# Designing a minibinder against tetratricopeptide repeat protein 30

The binder covered a mostly helical surface of tetratricopeptide repeat protein 30, where a stretch of hydrophobic side chains ran beside several charged ones. The starting design, a 73-residue minibinder, met this surface mainly with its second and fourth helices. All structures and binding outcomes here were computed, and none was measured.

Target sequence: MPPRLEEELDPVTLHNQALINMDSNPSDGFAKLQYLLSQNPFPPETFSNLLLLYCKYEYYDLAADVLAENAHLTYKYLTQYLYDYIDALITQQTAPMDAYNKFEAISNEQINELRRLTKRMNEIRDGNDELIIQKTAKAYDDTMAKYMPVLMSQAKIYWDMNNYSQVEKIFRKSVEFCSENDIWKLNVAHTLFMQVSNIGQNCFTIII

Starting binder: SIVRRLRRTFRSPILAYIAAAQQIIQQSDDDDEIEEALNDLIAELEDDDDVDDDDRRLLISILELFIEYARQR

Structure prediction before any mutation:
């Protein structure tokens, strides 16, 4: 079928259709996002979504190509965090330890912000200003949403080397922020199971 | 106890407790038996002077998560 009829929909509708249908037809979804990116204007999220989806599907060469071909879009459409994260993911494919160091820089920024927000939440906990409490809690959750993928990516680097003691060290570093997170707890447990030799390595363990 | 025997294989106290939990989960299809045995393991852990406080808290938290998981099965 010629794509012209669907591509004549308004850009936001076409962008949303590409995302909704991505799992069932990835090649079509990517084609729509690439088409939108060639248009002017395009939905503001097109560039970041294309890059993140290429990384999700492990098409890292395509993600790298999109970044290189569209370098002029980076400062306008990517946050510093998102650029650094995607760059580190791409780097991981050929230079895992360089990627680890890139993830570490991102991680340290998030850790510093989490500590600042924890201190602020403790200072306002006894106050009655619900708006400030809600805003600070949201900032903490947003920062955790940036921290967790970076932590898991660092853990994945050593996991792929079968170095489970180093994965354990990475997770222990994060206990300050993650100790009540069930997914984190399961990943810690899984890491410990892998260090237990040969017996039951495949039982009820959740990865990511 | 099972943990004392497993410490001959696993010098880390954490790994010995994790290995014990693994055996408990693998050796039974009865979720009530698993829950009871994991609670017994937690009780043993609470009295184990060889485990530092941070490791004890982490292990208890993991074992309690496994108990919750067994109840949902």
């Amino acid at each position: 079928m010629p794509p012209r009829l669907e591509e004549e929909l308004d850009p936001v509708t076409l962008h949303n259709q590409a995302l909704i249908n991505m799992d069932s037809n990835p090649s079509d979804g990517f084609a729509k996002l690439q088409y939108l990116l060639s248009q002017n204007p395009f939905p503001p999220e097109t560039f970041s979504n294309l890059l993140l989806l290429y990384c999700k599907y492990e098409y890292y060469d395509l993600a790298a190509d999109v970044l290189a071909e569209n370098a002029h879009l980076t400062y306008k459409y990517l946050t510093q965090y998102l650029y650094d994260y995607i760059d580190a993911l791409i780097t991981q494919q050929t230079a895992p330890m360089d990627a680890y160091n890139k993830f570490e820089a991102i991680s340290n920024e998030q850790i510093n912000e989490l500590r600042r927000l924890t201190k602020r939440m403790n200072e306002i906990r006894d106050g009655n200003d619900e708006l400030i409490i809600q805003k600070t809690a949201k900032a903490y959750d947003d920062t955790m949403a940036k921290y967790m993928p970076v932590l898991m990516s660092q853990a994945k680097i050593y996991w792929d080397m079968n170095n489970y003691s180093q994965v354990e060290k990475i997770f222990r570093k994060s206990v300050e922020f993650c100790s009540e997170n069930d997914i984190w707890k399961l990943n810690v447990a899984h890491t410990l199971f892998m260090q237990v030799s040969n017996i039951g390595q495949n039982c009820f363990t959740i990865i990511i | 106890s099972i943990v004392r025997r497993l410490r001959r294989t696993f010098r880390s106290p954490i790994l010995a407790y994790i290995a014990a939990a693994q055996q408990i989960i693998q050796q039974s299809d009865d979720d009530d038996e698993i829950e009871e045995a994991l609670n017994d393991l937690i009780a043993e852990l609470e009295d184990d002077d060889d485990v530092d406080d941070d490791d004890r808290r982490l292990l208890i938290s993991i074992l309690e998560l496994f108990i919750e998981y067994a109840r949902q099965r």

Each candidate was made from, and compared with, the best design so far, called the baseline. Changes were always to the binder.

## 1. I14D/Q26L

With I14D/Q26L, the binder was predicted to grip the target far worse. In helix 2, I14 had rested against target L192, while Q26 had only grazed target C203. The candidate could not be placed reliably on the target. A charged aspartate beside a leucine was a plausible cause, though the two changes were not separated.

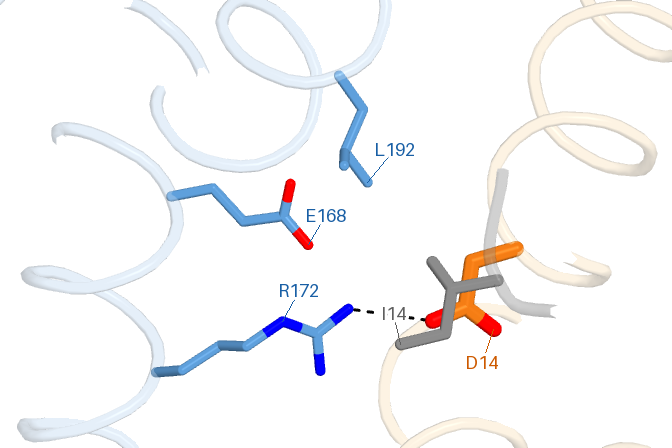
I14D near target E168, R172 and L192, with the old side chain gray, the new one orange and target residues blue. Throughout, dashed lines are the polar contacts of just the one model drawn; some don't hold up in repeat predictions, and the text doesn't count them.

## 2. L15M/L58N

The L15M/L58N variant was expected to bind far worse. L15 in helix 2 had lain against target L192, Q195 and V196, and L58 in helix 4 against target W184 and V188. No dependable bound arrangement emerged. Polar asparagine probably suited that greasy patch poorly, but the methionine may also have contributed.

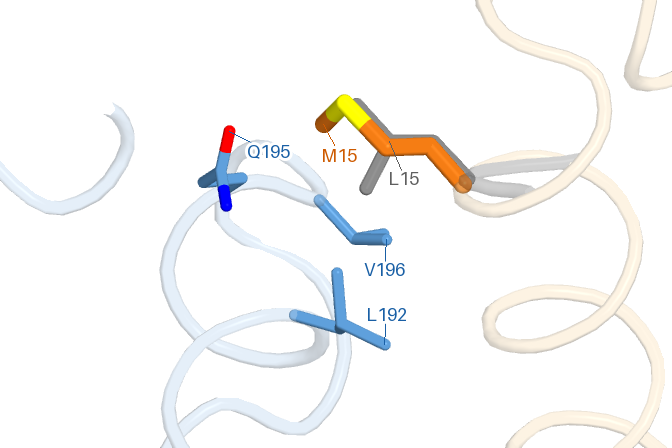
L15M, with the variant laid onto the earlier design's pose, near target L192, Q195 and V196.

## 3. I18L/Q26T

Computationally, the binder carrying I18L/Q26T bound far less favorably than the baseline. I18 in helix 2 had nestled among target L192, F193 and V196, whereas Q26 was peripheral. The candidate's position was uncertain, so no new contacts could explain why such mild changes cost so much.

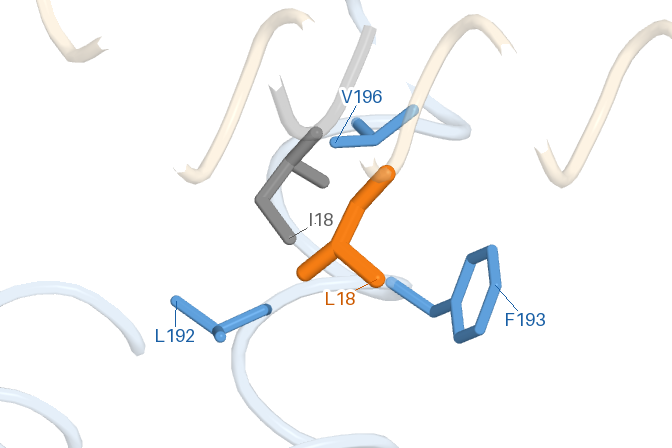
I18L beside target L192, F193 and V196.

## 4. I25A/I62V/L65F/F66Q

With I25A/I62V/L65F/F66Q, the modelled grip was worse. In helix 2, A25 lost the isoleucine's contact with target F204. In helix 4, Q66 only brushed target F193, where phenylalanine had covered both A189 and F193. V62 met target V188 and A189, and F65 kept the leucine's partners. Lost hydrophobic contact may have caused the decline, but no single change could be blamed.

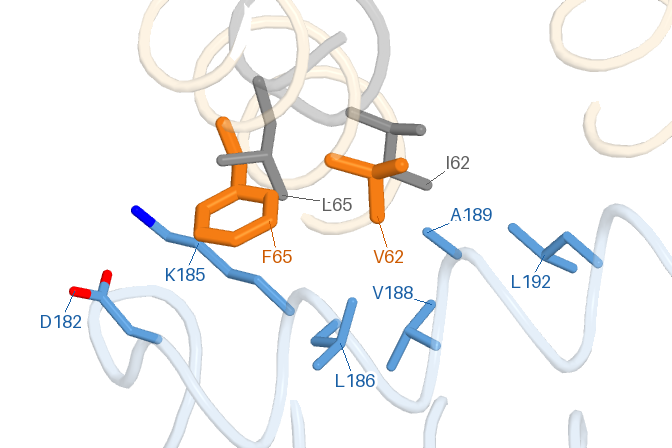
L65F and I62V with target D182, K185, L186, V188, A189 and L192.

## 5. Q22M/S61A

The Q22M/S61A variant was predicted to bind far better, and it replaced the starting design as the baseline. In helix 2, M22 kept the glutamine's contact with target F193 and added V196. In helix 4, S61 had met target K185, whereas A61 sat against target S179.

The whole binder also shifted. Its D54 and R57 reached target V175, R57 hydrogen-bonded to the backbone of target E176, and its E68 no longer lay near the like-charged target D182. The gain could have come from the less polar side chains, the new seating, or both.

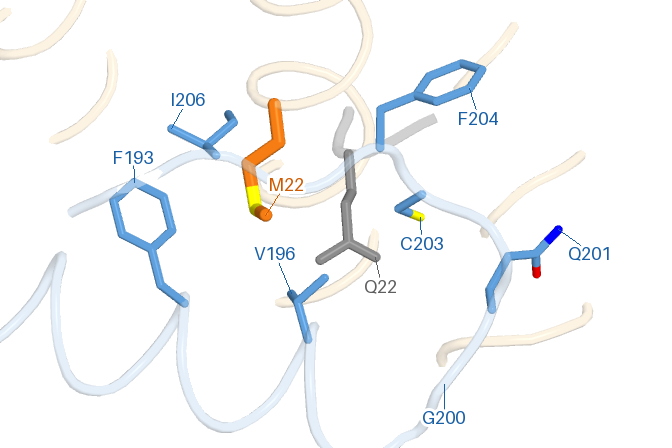
Q22M with nearby target residues, including F193 and V196.

## 6. R57K/I62V

In the calculations, the binder carrying R57K/I62V bound more favorably than the baseline, and both helix 4 changes were kept. K57 lay against target V175 and S179 but gave up the arginine's hydrogen bonds. V62 held target V188 and A189 while releasing K185, which binder A61 now touched. Smaller side chains may have let the helix settle more comfortably.

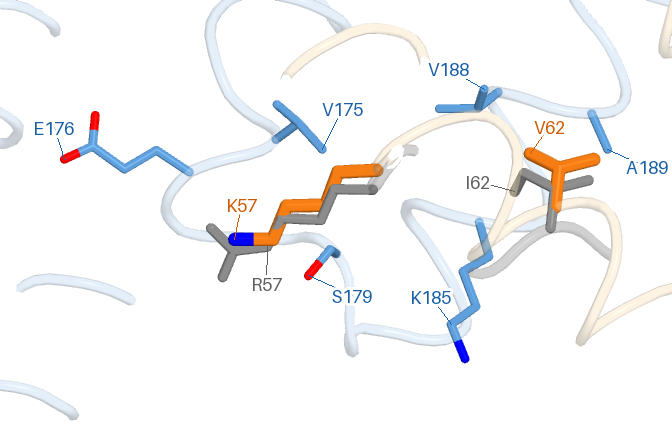
I62V and R57K with target V175, E176, S179, K185, V188 and A189.

## 7. R4S/I14V/I18F/F66L

With R4S/I14V/I18F/F66L, the predicted grip improved, and this candidate became the baseline. F18 spanned target A189, L192 and F193, where isoleucine had met L192 and V196. L66 lost the phenylalanine's contact with target A189, so the ring at binder position 18 may have taken over that role. V14 stayed on target L192, position 4 in helix 1 had no lasting contact before or after, and M22 largely withdrew from the target. Credit belonged to the changes as a group.

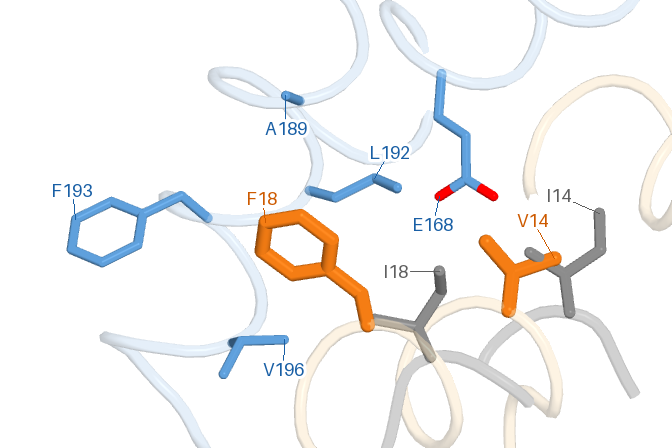
I18F and I14V with target E168, A189, L192, F193 and V196.

## 8. L15G/D54E

The L15G/D54E variant was expected to bind worse. Glycine removed the side chain that had covered target L192, Q195 and V196, leaving only a faint touch on V196. In helix 4, E54 gained a salt bridge to target R172. That bridge apparently could not repay the lost packing, and glycine may also have loosened helix 2.

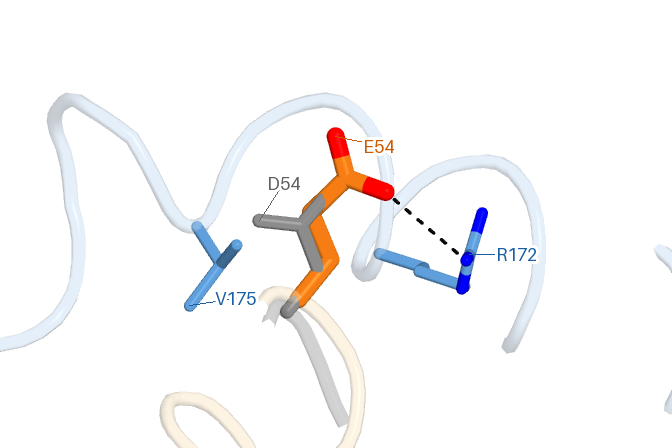
D54E beside target R172 and V175.

## 9. D52S/Y69L

Computationally, the binder carrying D52S/Y69L bound comparably to the baseline, which stayed in place. Loop residue D52 had formed a salt bridge with target R172, and Y69 in helix 4 had leaned on target L186. Neither replacement kept a stable contact, suggesting that these outlying interactions contributed little.

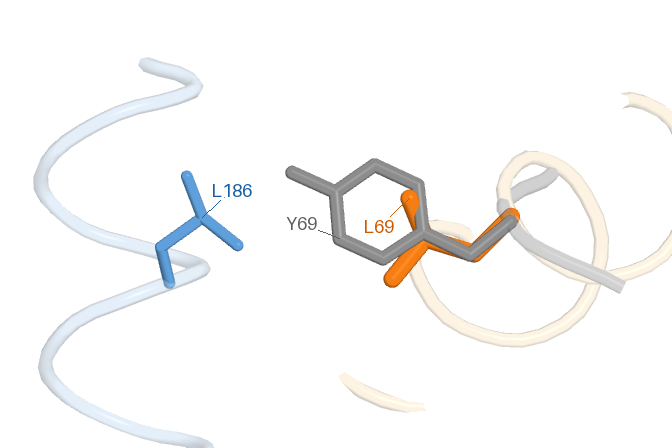
Y69L beside target L186.

## 10. L15V/D55T

With L15V/D55T, the modelled grip was about the same, and neither change was kept. V15 retained target Q195 and V196 but not L192. In helix 4, T55 shed both a salt bridge to target R172 and an unfavorable approach to target E168. Binder D52 lost its bridge too. Relief from repulsion may have offset these losses.

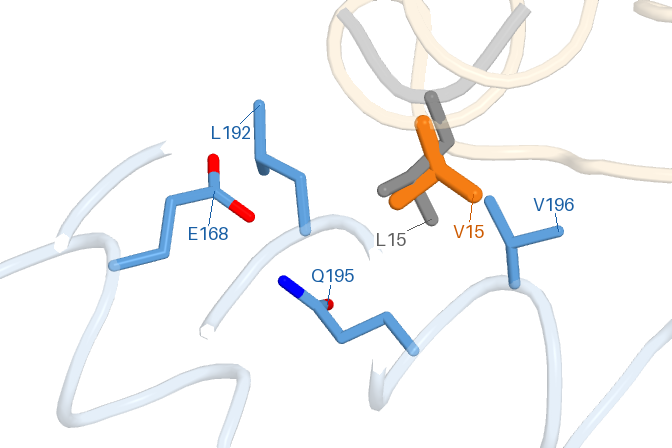
L15V with target E168, L192, Q195 and V196.

## 11. F18Y/A19S

The F18Y/A19S variant was predicted to bind about equally well and was not adopted. Y18 kept a ring against target L192 and F193, reached V196, and hydrogen-bonded to the backbone of A189. Next to it, S19 touched target V196 as alanine had. The new bond perhaps only repaid the cost of taking hydroxyl groups out of water.

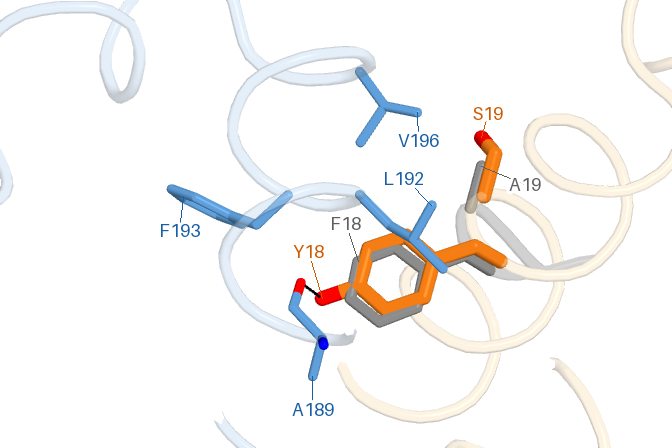
F18Y and A19S with target A189, L192, F193 and V196.

## 12. F10R/L15G/D54E/K57V

In the calculations, the binder carrying F10R/L15G/D54E/K57V bound far less favorably than the baseline. Loop residue F10 had covered target V196 and I199, but neither R10 nor G15 held on to the target. V57 kept target V175 and lost S179, while E54 again bridged to target R172. Stripping two neighboring hydrophobic contacts probably outweighed the added charge pair.

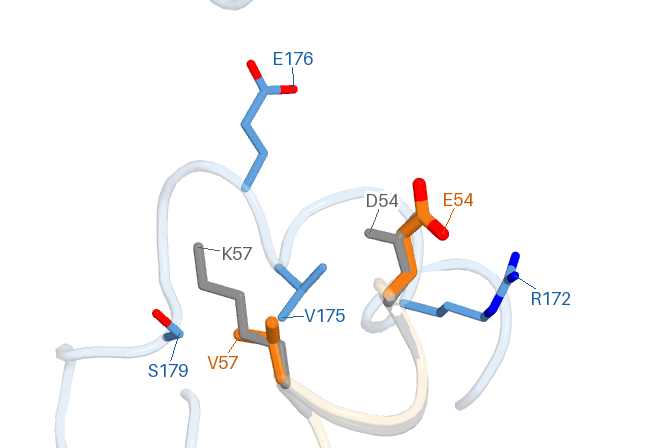
D54E and K57V with target R172, V175, E176 and S179.

## 13. F10N/F18V

With F10N/F18V, the binder was predicted to grip worse. N10 let go of target V196 and I199, and V18 touched target L192, F193 and V196 but no longer A189. Elsewhere, binder M22 and I25 gained contacts while L15, A19 and L58 lost some. The rearranged packing seemed unable to replace the two aromatic rings.

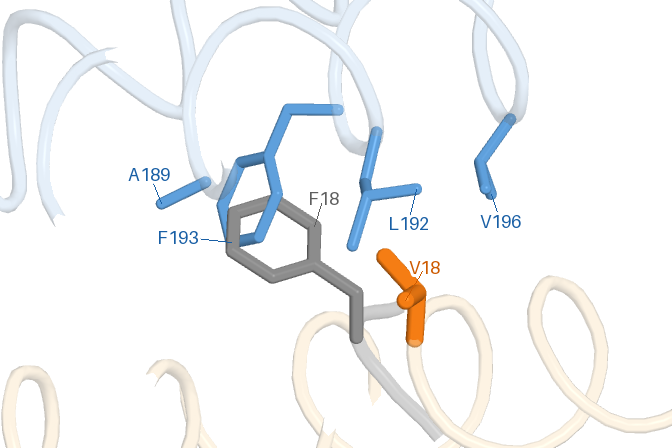
F18V with target A189, L192, F193 and V196.

## 14. F18W/V62S

The F18W/V62S variant was expected to bind worse. W18 exchanged target F193 for V196, and S62 merely skimmed the surface where valine had pressed against target V188 and A189. Binder L15 and K57 also lost contacts. An oversized ring, a polar group on a nonpolar patch, or both could have disturbed the fit.

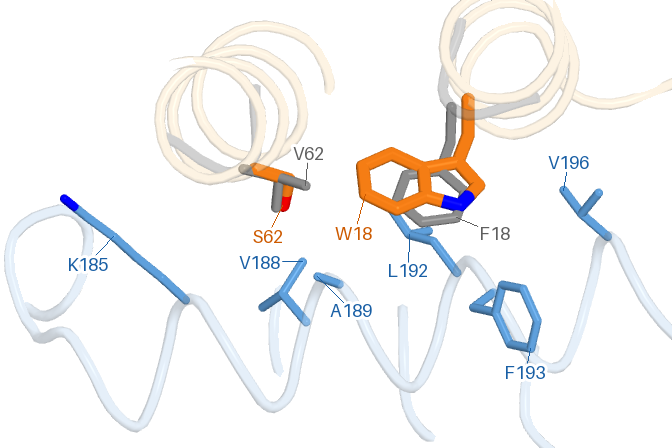
F18W and V62S with target K185, V188, A189, L192, F193 and V196.

## 15. F10R/L15Y/M22L/L58F

Computationally, the binder carrying F10R/L15Y/M22L/L58F bound far less favorably than the baseline. M22 had hardly reached the target, but F10 and L15 had gathered around target V196, and L58 had fitted against target R172, W184 and V188. The candidate had no trustworthy placement, so harm from the new charge or crowding by the new rings remained a conjecture.

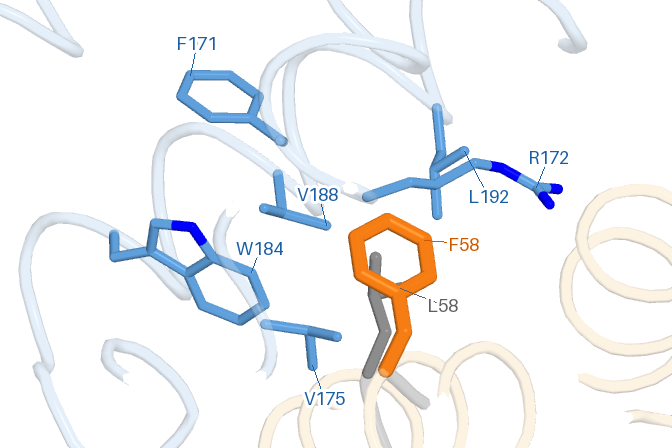
L58F with target F171, R172, V175, W184, V188 and L192.

## The final design and what the target wanted

Candidate 7 was the best overall and was predicted to bind far better than the start, with a confidently modelled interface. It carried R4S/I14V/I18F/Q22M/R57K/S61A/I62V/F66L.

Final binder: SIVSRLRRTFRSPVLAYFAAAMQIIQQSDDDDEIEEALNDLIAELEDDDDVDDDDRKLLIAVLELLIEYARQR

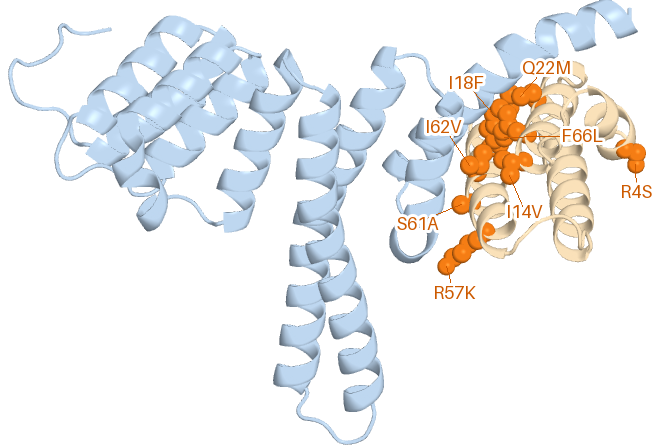
The final complex, with the target pale blue, the binder pale orange and side chains that differ from the start as orange spheres.

The predictions favored hydrophobic cover from target A189 through L192, F193 and V196 to I199. On the binder, that meant phenylalanine at position 10, aliphatic side chains at 14 and 15, and phenylalanine or tyrosine at 18. Along helix 4, they favored leucine at 58 against target W184 and V188, and a compact nonpolar residue at 62. Alanine at 61 and methionine at 22 arrived together with the largest gain, although M22 ended up scarcely in contact.

Salt bridges to target R172 appeared to matter less, since candidates that lost them held level and adding one did not rescue lost packing. Because every candidate combined changes, these preferences remained inferences. Overall, the predictions favored avoiding charged or small polar residues at binder positions 10, 14, 58 and 62, avoiding glycine at 15, and being wary of much extra bulk at 15, 18 and 58.